# A minibinder for a Sel1 repeat protein

A phenylalanine sits amid the glycines and acidic residues of a loop in the Sel1 repeat family protein of Flavobacterium pectinovorum. This loop and the neighbouring helices form the target site for a 63-residue minibinder. All structures and outcomes described here come from computation, not from measurement.

Target sequence: MNTYKETRGILLMLYSEVELSEEKKLTFYNEYIYKIRKLAYSGNTDAQYDLAQHYEDIGFLGDPNPCFNNSKRFYWYLKAAKNNNGAAYNNLADLTERGDGCEMDLNKALDYYKKSMELGDALGKKNYKKMLRDLNKGGIYNAL

Starting binder sequence: MREKRFSSFRPLLINPNGEPTEEELRDALRQISFVARHWPNPKIYLEEREDGAVEVVLERETD

Backbone model:
Amino acid sequence: MNTYKETRGILLMLYSEVELSEEKKLTFYNEYIYKIRKLAYSGNTDAQYDLAQHYEDIGFLGDPNPCFNNSKRFYWYLKAAKNNNGAAYNNLADLTERGDGCEMDLNKALDYYKKSMELGDALGKKNYKKMLRDLNKGGIYNAL
Amino acid sequence: MREKRFSSFRPLLINPNGEPTEEELRDALRQISFVARHWPNPKIYLEEREDGAVEVVLERETD
Repeated sequence: MNTYKETRGILLMLYSEVELSEEKKLTFYNEYIYKIRKLAYSGNTDAQYDLAQHYEDIGFLGDPNPCFNNSKRFYWYLKAAKNNNGAAYNNLADLTERGDGCEMDLNKALDYYKKSMELGDALGKKNYKKMLRDLNKGGIYNAL
Repeated sequence: MREKRFSSFRPLLINPNGEPTEEELRDALRQISFVARHWPNPKIYLEEREDGAVEVVLERETD
């Protein structure tokens, strides 16, 4: 069974080869995602986060992602977050605050930012404090 | 007006077996340079994990 560390080594090969054809880059990436998927389904938290990223709007080359899937990125961020991934809680909070792939829920979003901060994520801490300041300013945040 | 939020995207994990060679360090710099050039307006930083691996982290402003 491949470890997460070994699986991430495939990305190093993808990015380290100076003259990789587009076909070869896609081959390495598909091997990486195939293994990431197996790890994510077996409960590996880092792999669950990586799988969520596979469904992001930006692809592995920084281009618009043909694999973008709003519902699946939300699902896998939630899975990673419940396995104590603080970065996943931050991204989950952002999606929940905007209602992106889920119903917008400001109370849930605030709680998710707080959990991200409690797990040591620097962005979660920053966003939690920003959202608290926004609550003090009023508007759509008055109801919390 | 709400303050801008930031999400994270972690496209690379640099985790050489043992002490990295000079070529491994050069490859890591190429990979980081690749990310910086191809990603829209990124704020990039490095985080060392408890296991010694180094994550490349992209902060992305969200609307």

The phenylalanine is target F60. The binder lays its first strand along the target's helices, while its first helix and the loop after it meet the F60 region. Each variant is made from the running best, initially the starting design, and compared with it. Residues belong to the binder unless assigned to the target.

Variant 1. On the predicted evidence, F9N is a large loss for binding. F9, in the first strand, rests against target Q53 and E56, whereas the asparagine variant cannot be placed reliably on the target. A small amide probably cannot replace the broad surface that a ring offers, even to polar neighbours. F9 stays.

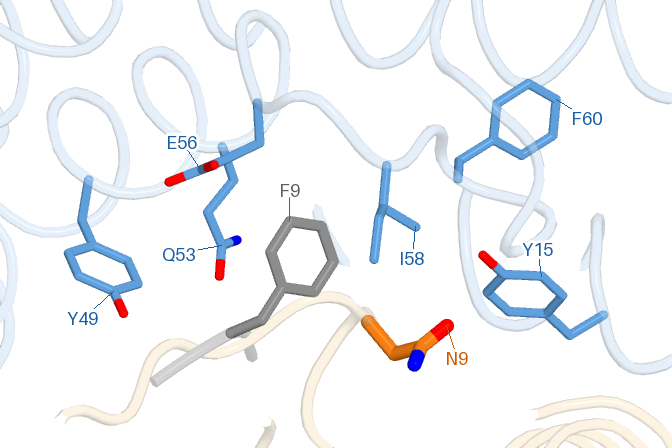
F9N laid onto the earlier design's pose, with the old side chain gray, the new one orange, and target residues including Q53, E56 and F60 blue. Each close-up shows one of several predicted models, with close polar atoms joined by dashes; a bond that most other predictions lack is treated as absent in the text.

Variant 2. With F6D, the binder is expected to engage the target far less readily. F6, also in the first strand, hydrogen-bonds through its backbone to target N90 and N127 and leans on target K126. No dependable complex emerges with aspartate. Despite the nearby lysine, partly burying a carboxylate may cost too much hydration, and the mutation is dropped.

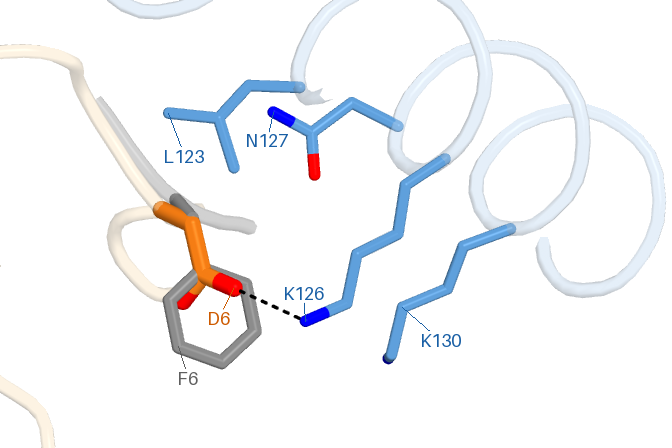
F6D beside target L123, K126, N127 and K130.

Variant 3. For the F6L and W39Y variant, predicted binding is weaker than that of the running best. L6 keeps the backbone hydrogen bonds but packs against target L123 instead of K126. In the loop after the first helix, Y39 retains target I58 and G62, loses target F60, and hydrogen-bonds to the backbone of target G59. Elsewhere, R5 gains target Y113 and F9 loses target E56. These mixed exchanges single out neither mutation, and the pair is set aside.

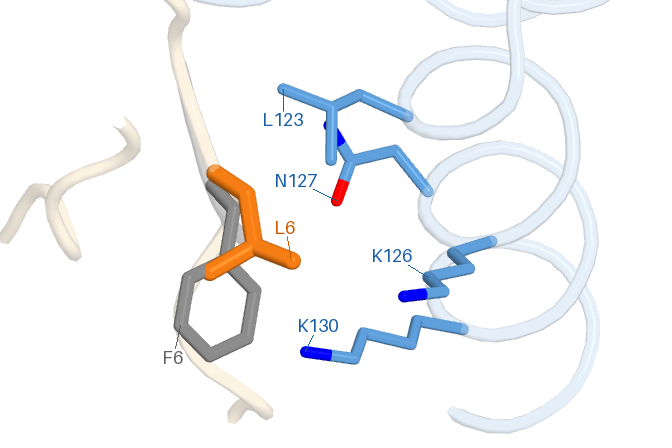
F6L with target L123, K126, N127 and K130.

Variant 4. As modelled, R60N is a heavy loss for binding. From the third strand, R60 forms salt bridges with target E56 and D57 and lies against target I58. The variant has no convincing bound arrangement, plausibly because asparagine lacks both the reach and the charge to engage this acidic loop. R60 is retained.

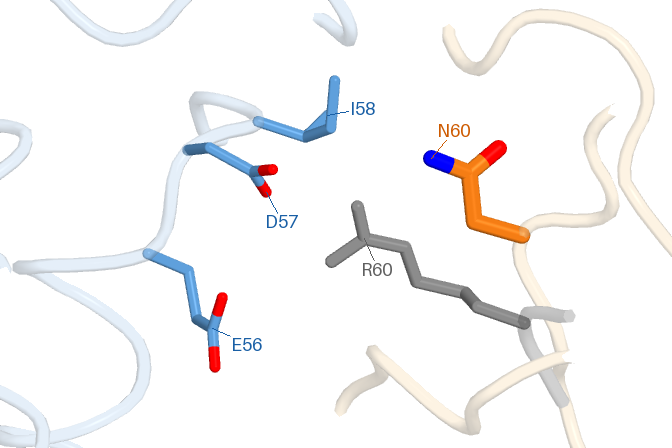
R60N near target E56, D57 and I58.

Variant 5. Given F6L, S7V and P11I, the binder is predicted to bind more readily. All three lie in the first strand. L6 preserves the backbone hydrogen bonds and touches both L123 and K126 of the target. Where serine and proline only grazed the surface, V7 meets target D94 and I11 meets target F60. Beta-branched residues favor an extended strand, and replacing proline restores a backbone NH, so strand geometry may contribute, although no mutation is tested alone. This variant becomes the running best.

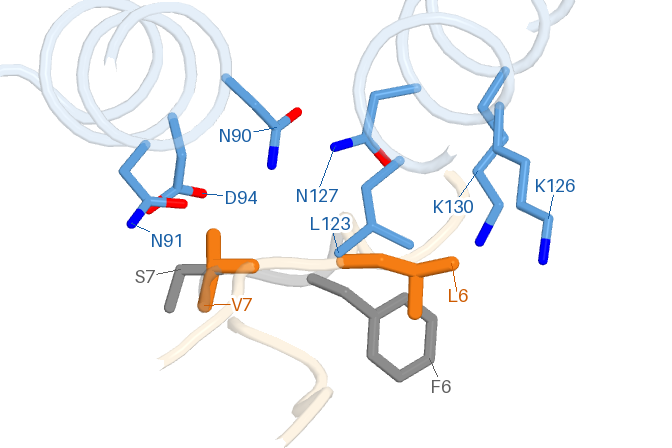
F6L and S7V among target N90, N91, D94, L123, K126 and N127.

Variant 6. The variant carrying R2Y and L12E has much weaker computed binding than the running best. In the N-terminal loop, R2 contacts target I140 and hydrogen-bonds to target Y141, while Y2 lies against target D134 instead. In the first strand, L12 packs against target Y4 and D46, but E12 merely brushes target R8. An acid near target D46 may be unfavorable, though its effect cannot be separated from that of R2Y. Neither is kept.

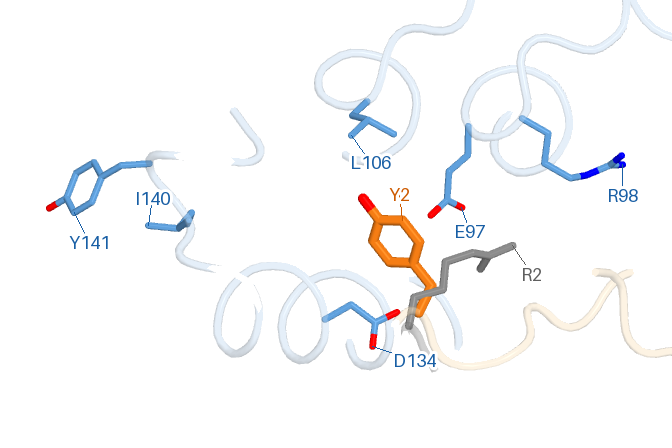
R2Y with target E97, D134, I140 and Y141.

Variant 7. Taken together, I14V, Q31R and E59A are a predicted loss for binding. The shorter loop residue V14 keeps target K5 but loses target Y4. In the first helix, R31 keeps target Y15, gives up target F60 and brings its positive charge close to target R8. In the third strand, A59 hardly reaches target L123, against which the glutamate rested. Thinner packing and repulsion could both contribute, and all three are discarded.

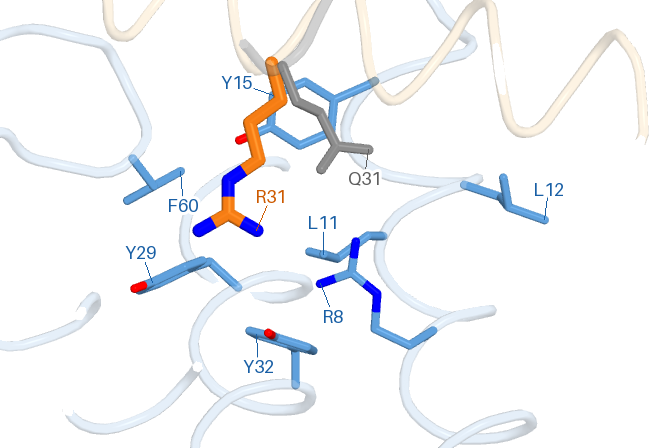
Q31R among target R8, L11, L12, Y15 and F60.

Variant 8. Carrying R60P, the binder is expected to bind far less readily. In the running best, R60 pairs with target E56 and D57, despite the like charge of target R73 nearby. The proline variant finds no trustworthy placement. Proline may distort the strand, but asparagine also fares badly here, so loss of the long cationic side chain is the simpler shared explanation. R60 stays.

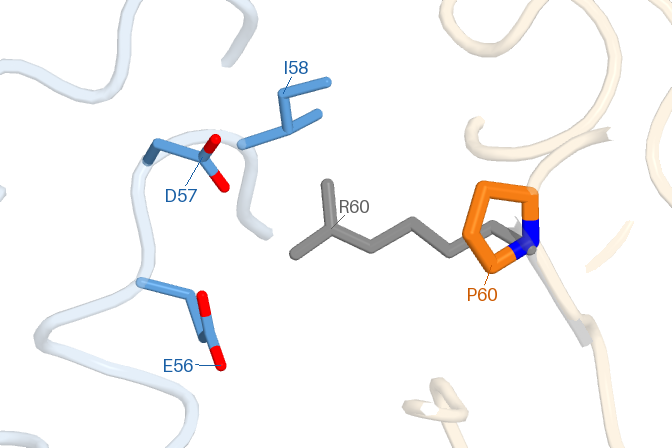
R60P laid onto the earlier design's pose, beside target E56, D57 and I58.

Variant 9. For S8F with I14D, modelled binding is far weaker than that of the running best. S8 holds the first strand close to target Y49 and N91 through backbone hydrogen bonds, and I14 lies against target Y4 and K5. The variant's position on the target is uncertain. A ring might crowd the strand, or aspartate might forfeit the loop's nonpolar contact. Neither mutation goes forward.

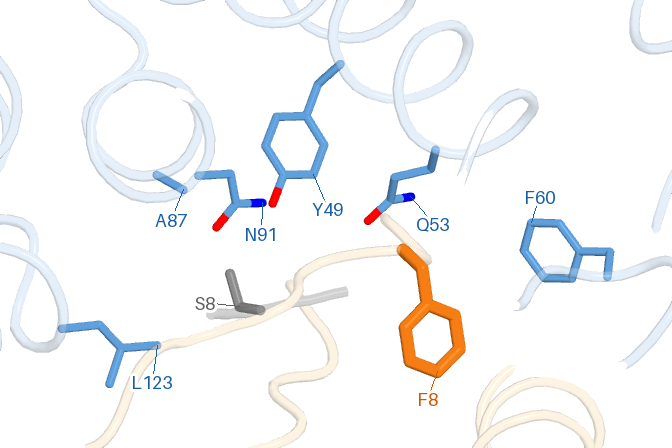
S8F laid onto the earlier design's pose, among target Y49, Q53, A87 and N91.

Variant 10. By prediction, R2N with R10Y is a large loss for binding. R10, in the first strand, lies along target Y49 and A87, forms a salt bridge with target D121 and makes a backbone hydrogen bond to target Q53. Y10 keeps only glancing contacts, while N2 trades target I140 and Y141 for D134. The lost R10 interactions are a plausible cause, though the pair cannot establish it. Both arginines remain.

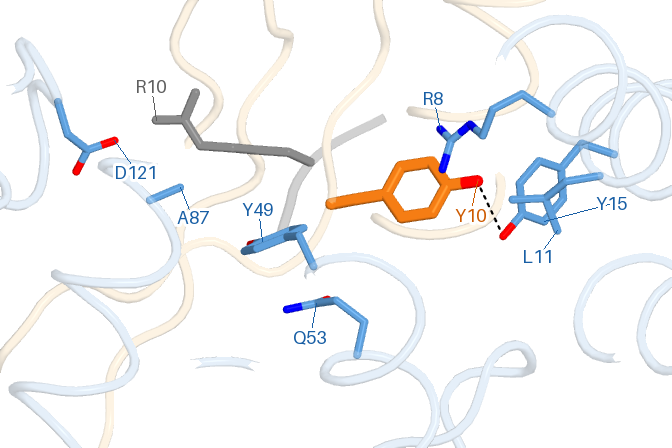
R10Y with target R8, Y15, Y49, Q53, A87 and D121.

Variant 11. With R5L alone, the binder is predicted to bind much less readily. At the start of the first strand, R5 bridges target E97 and D134 while packing against target Y113, N127 and M131. Leucine yields no reliable complex. It offers hydrocarbon surface but nothing to pair with the carboxylates, which suggests that packing alone is insufficient here. R5 is kept.

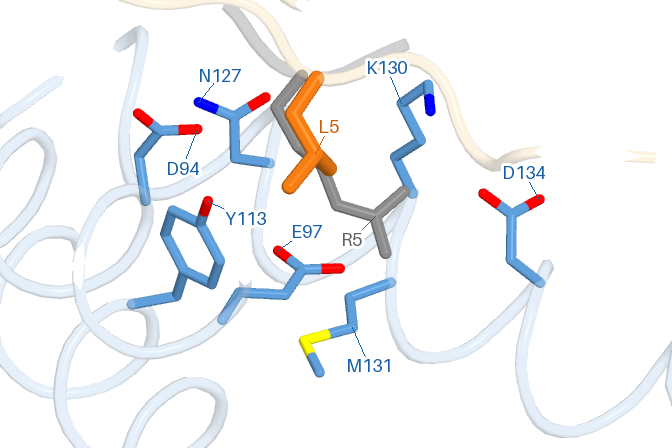
R5L among target E97, Y113, N127, M131 and D134.

Variant 12. The R10L variant has far weaker predicted binding than the running best. Leucine only skims target R8, and the arginine's interactions with target Y49, Q53, A87 and D121 disappear. As in variant 10, F9 and I11 lose target F60 and binder L12 loses target Y4. This single mutation isolates position 10, where arginine appears to seat the neighbouring stretch of strand as well. The running best stands.

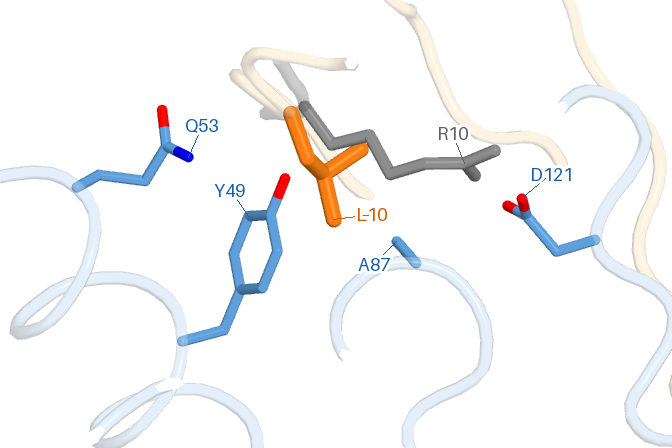
R10L beside target Y49, Q53, A87 and D121.

Variant 13. As computed, R2E, R5F and F9K amount to a severe loss for binding. They replace side chains that meet target I140 and Y141 (R2), target E97 and D134 (R5), and target Q53, G59 and F60 (F9). No credible binding geometry remains. Positions 5 and 9 are each sensitive to a single mutation, so several causes are possible. None of the three is retained.

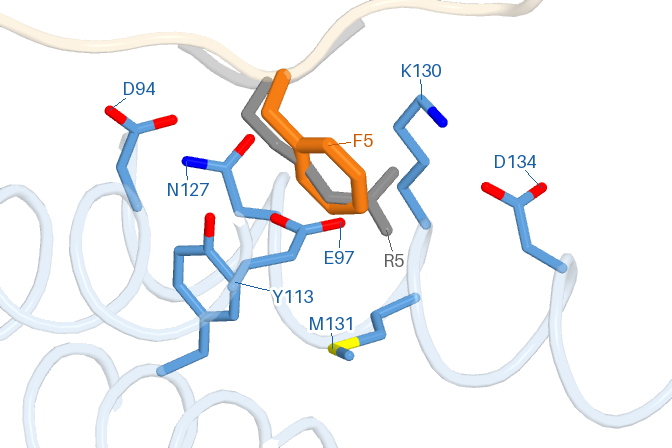
R5F with target E97, Y113, M131 and D134.

Variant 14. With W39Q, the binder is expected to bind the target more readily. Glutamine touches target I58, just as tryptophan does in the running best. The new contacts arise in the first helix: Q31 hydrogen-bonds to target R8, R37 to the backbone of target L61, and the F34 backbone to that of target G62. Meanwhile F9 and I11 lose target F60. A smaller, flexible side chain may let the helix settle against the target's loop. This variant becomes the running best.

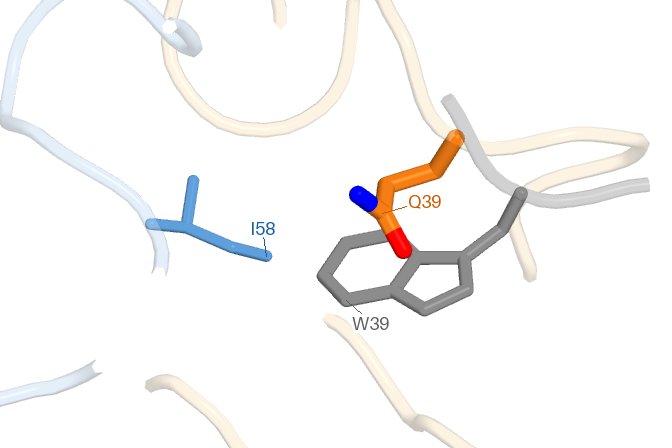
W39Q beside target I58.

Variant 15. For the combination of R5Y, N15W and E50N, predicted binding is far weaker than that of the running best. Of the loop residues, N15 has no persistent target contact and E50 only grazes target L119 and G120, whereas R5 pairs with target E97 and D134. The variant cannot be positioned with confidence. Losing R5 could suffice, judging from R5L, but the other mutations may contribute. All are dropped.

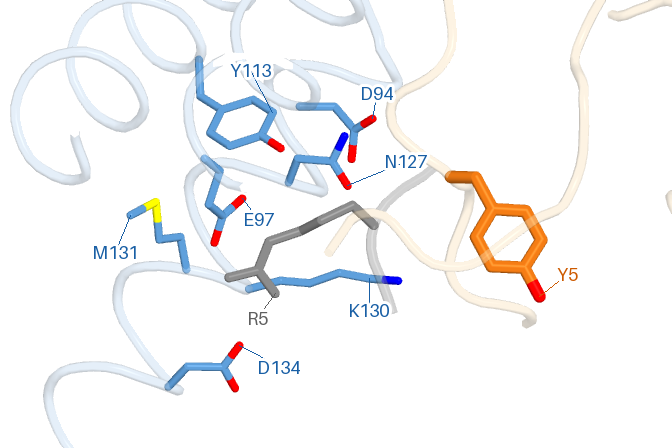
R5Y laid onto the earlier design's pose, among target E97, Y113, M131 and D134.

Variant 16. Bearing R2I, E3K and R5Q, the binder is modelled as binding far less readily. I2 loses the salt bridge that R2 now makes with target E97. K3 gives up the glutamate's salt bridge to target R133 and scarcely reaches target K130. Q5 hydrogen-bonds to target E97 but lacks the arginine's salt bridges and packing. The N-terminal segment seems to lose its charge complementarity as a whole, and the running best is unchanged.

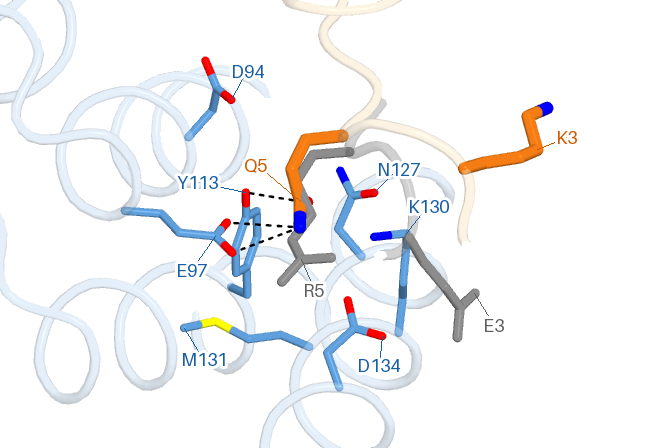
R5Q and E3K near target E97, N127, K130 and D134.

Variant 17. With L12A and D27L, the binder is predicted to bind more readily. A12 largely withdraws from target Y4 and D46, while I14 picks up the D46 contact. In the first helix, D27 touches only target L12, whereas L27 spreads across target L11, L12 and Y15. E24 also gains a salt bridge to target K5. Replacing a carboxylate with leucine on this nonpolar patch is a likely benefit, though neither mutation is isolated. Both are carried forward.

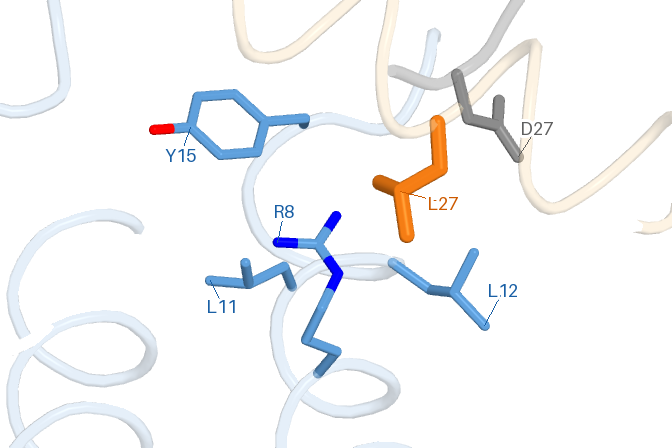
D27L with target R8, L11, L12 and Y15.

Variant 17 is the best design overall. It carries F6L, S7V, P11I, L12A, D27L and W39Q, and its predicted binding is far better than that of the starting design.

Final binder sequence: MREKRLVSFRIALINPNGEPTEEELRLALRQISFVARHQPNPKIYLEEREDGAVEVVLERETD

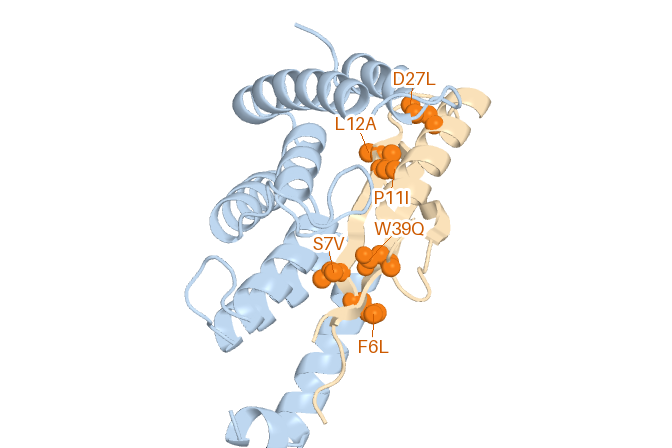
The final complex, with the target pale blue, the binder pale orange and the side chains that differ from the start as orange spheres.

Against this target, the predictions favor a strand whose backbone hydrogen-bonds to target Y49, Q53, N90, N91 and N127, together with arginines that reach the site's acids. R5 pairs with target E97 and D134, R10 with target D121, and R60, from the third strand, with the acidic loop at target D57. Single mutations support each of these arginines, as well as phenylalanine over asparagine at position 9 and glutamine over tryptophan at position 39.

On the less direct evidence of combined mutations, the predictions also favor leucine at position 6, beta-branched residues at 7 and 11, and leucine at 27 against target L11, L12 and Y15, with alanine tolerated at 12. They disfavor neutral replacements for the three anchoring arginines and aspartate at position 6. A bulky ring at 8, acids at 12 or 14, a positive charge at 31 near target R8, and changes to the charges at 2 and 3 also warrant caution, although each appears only alongside other mutations.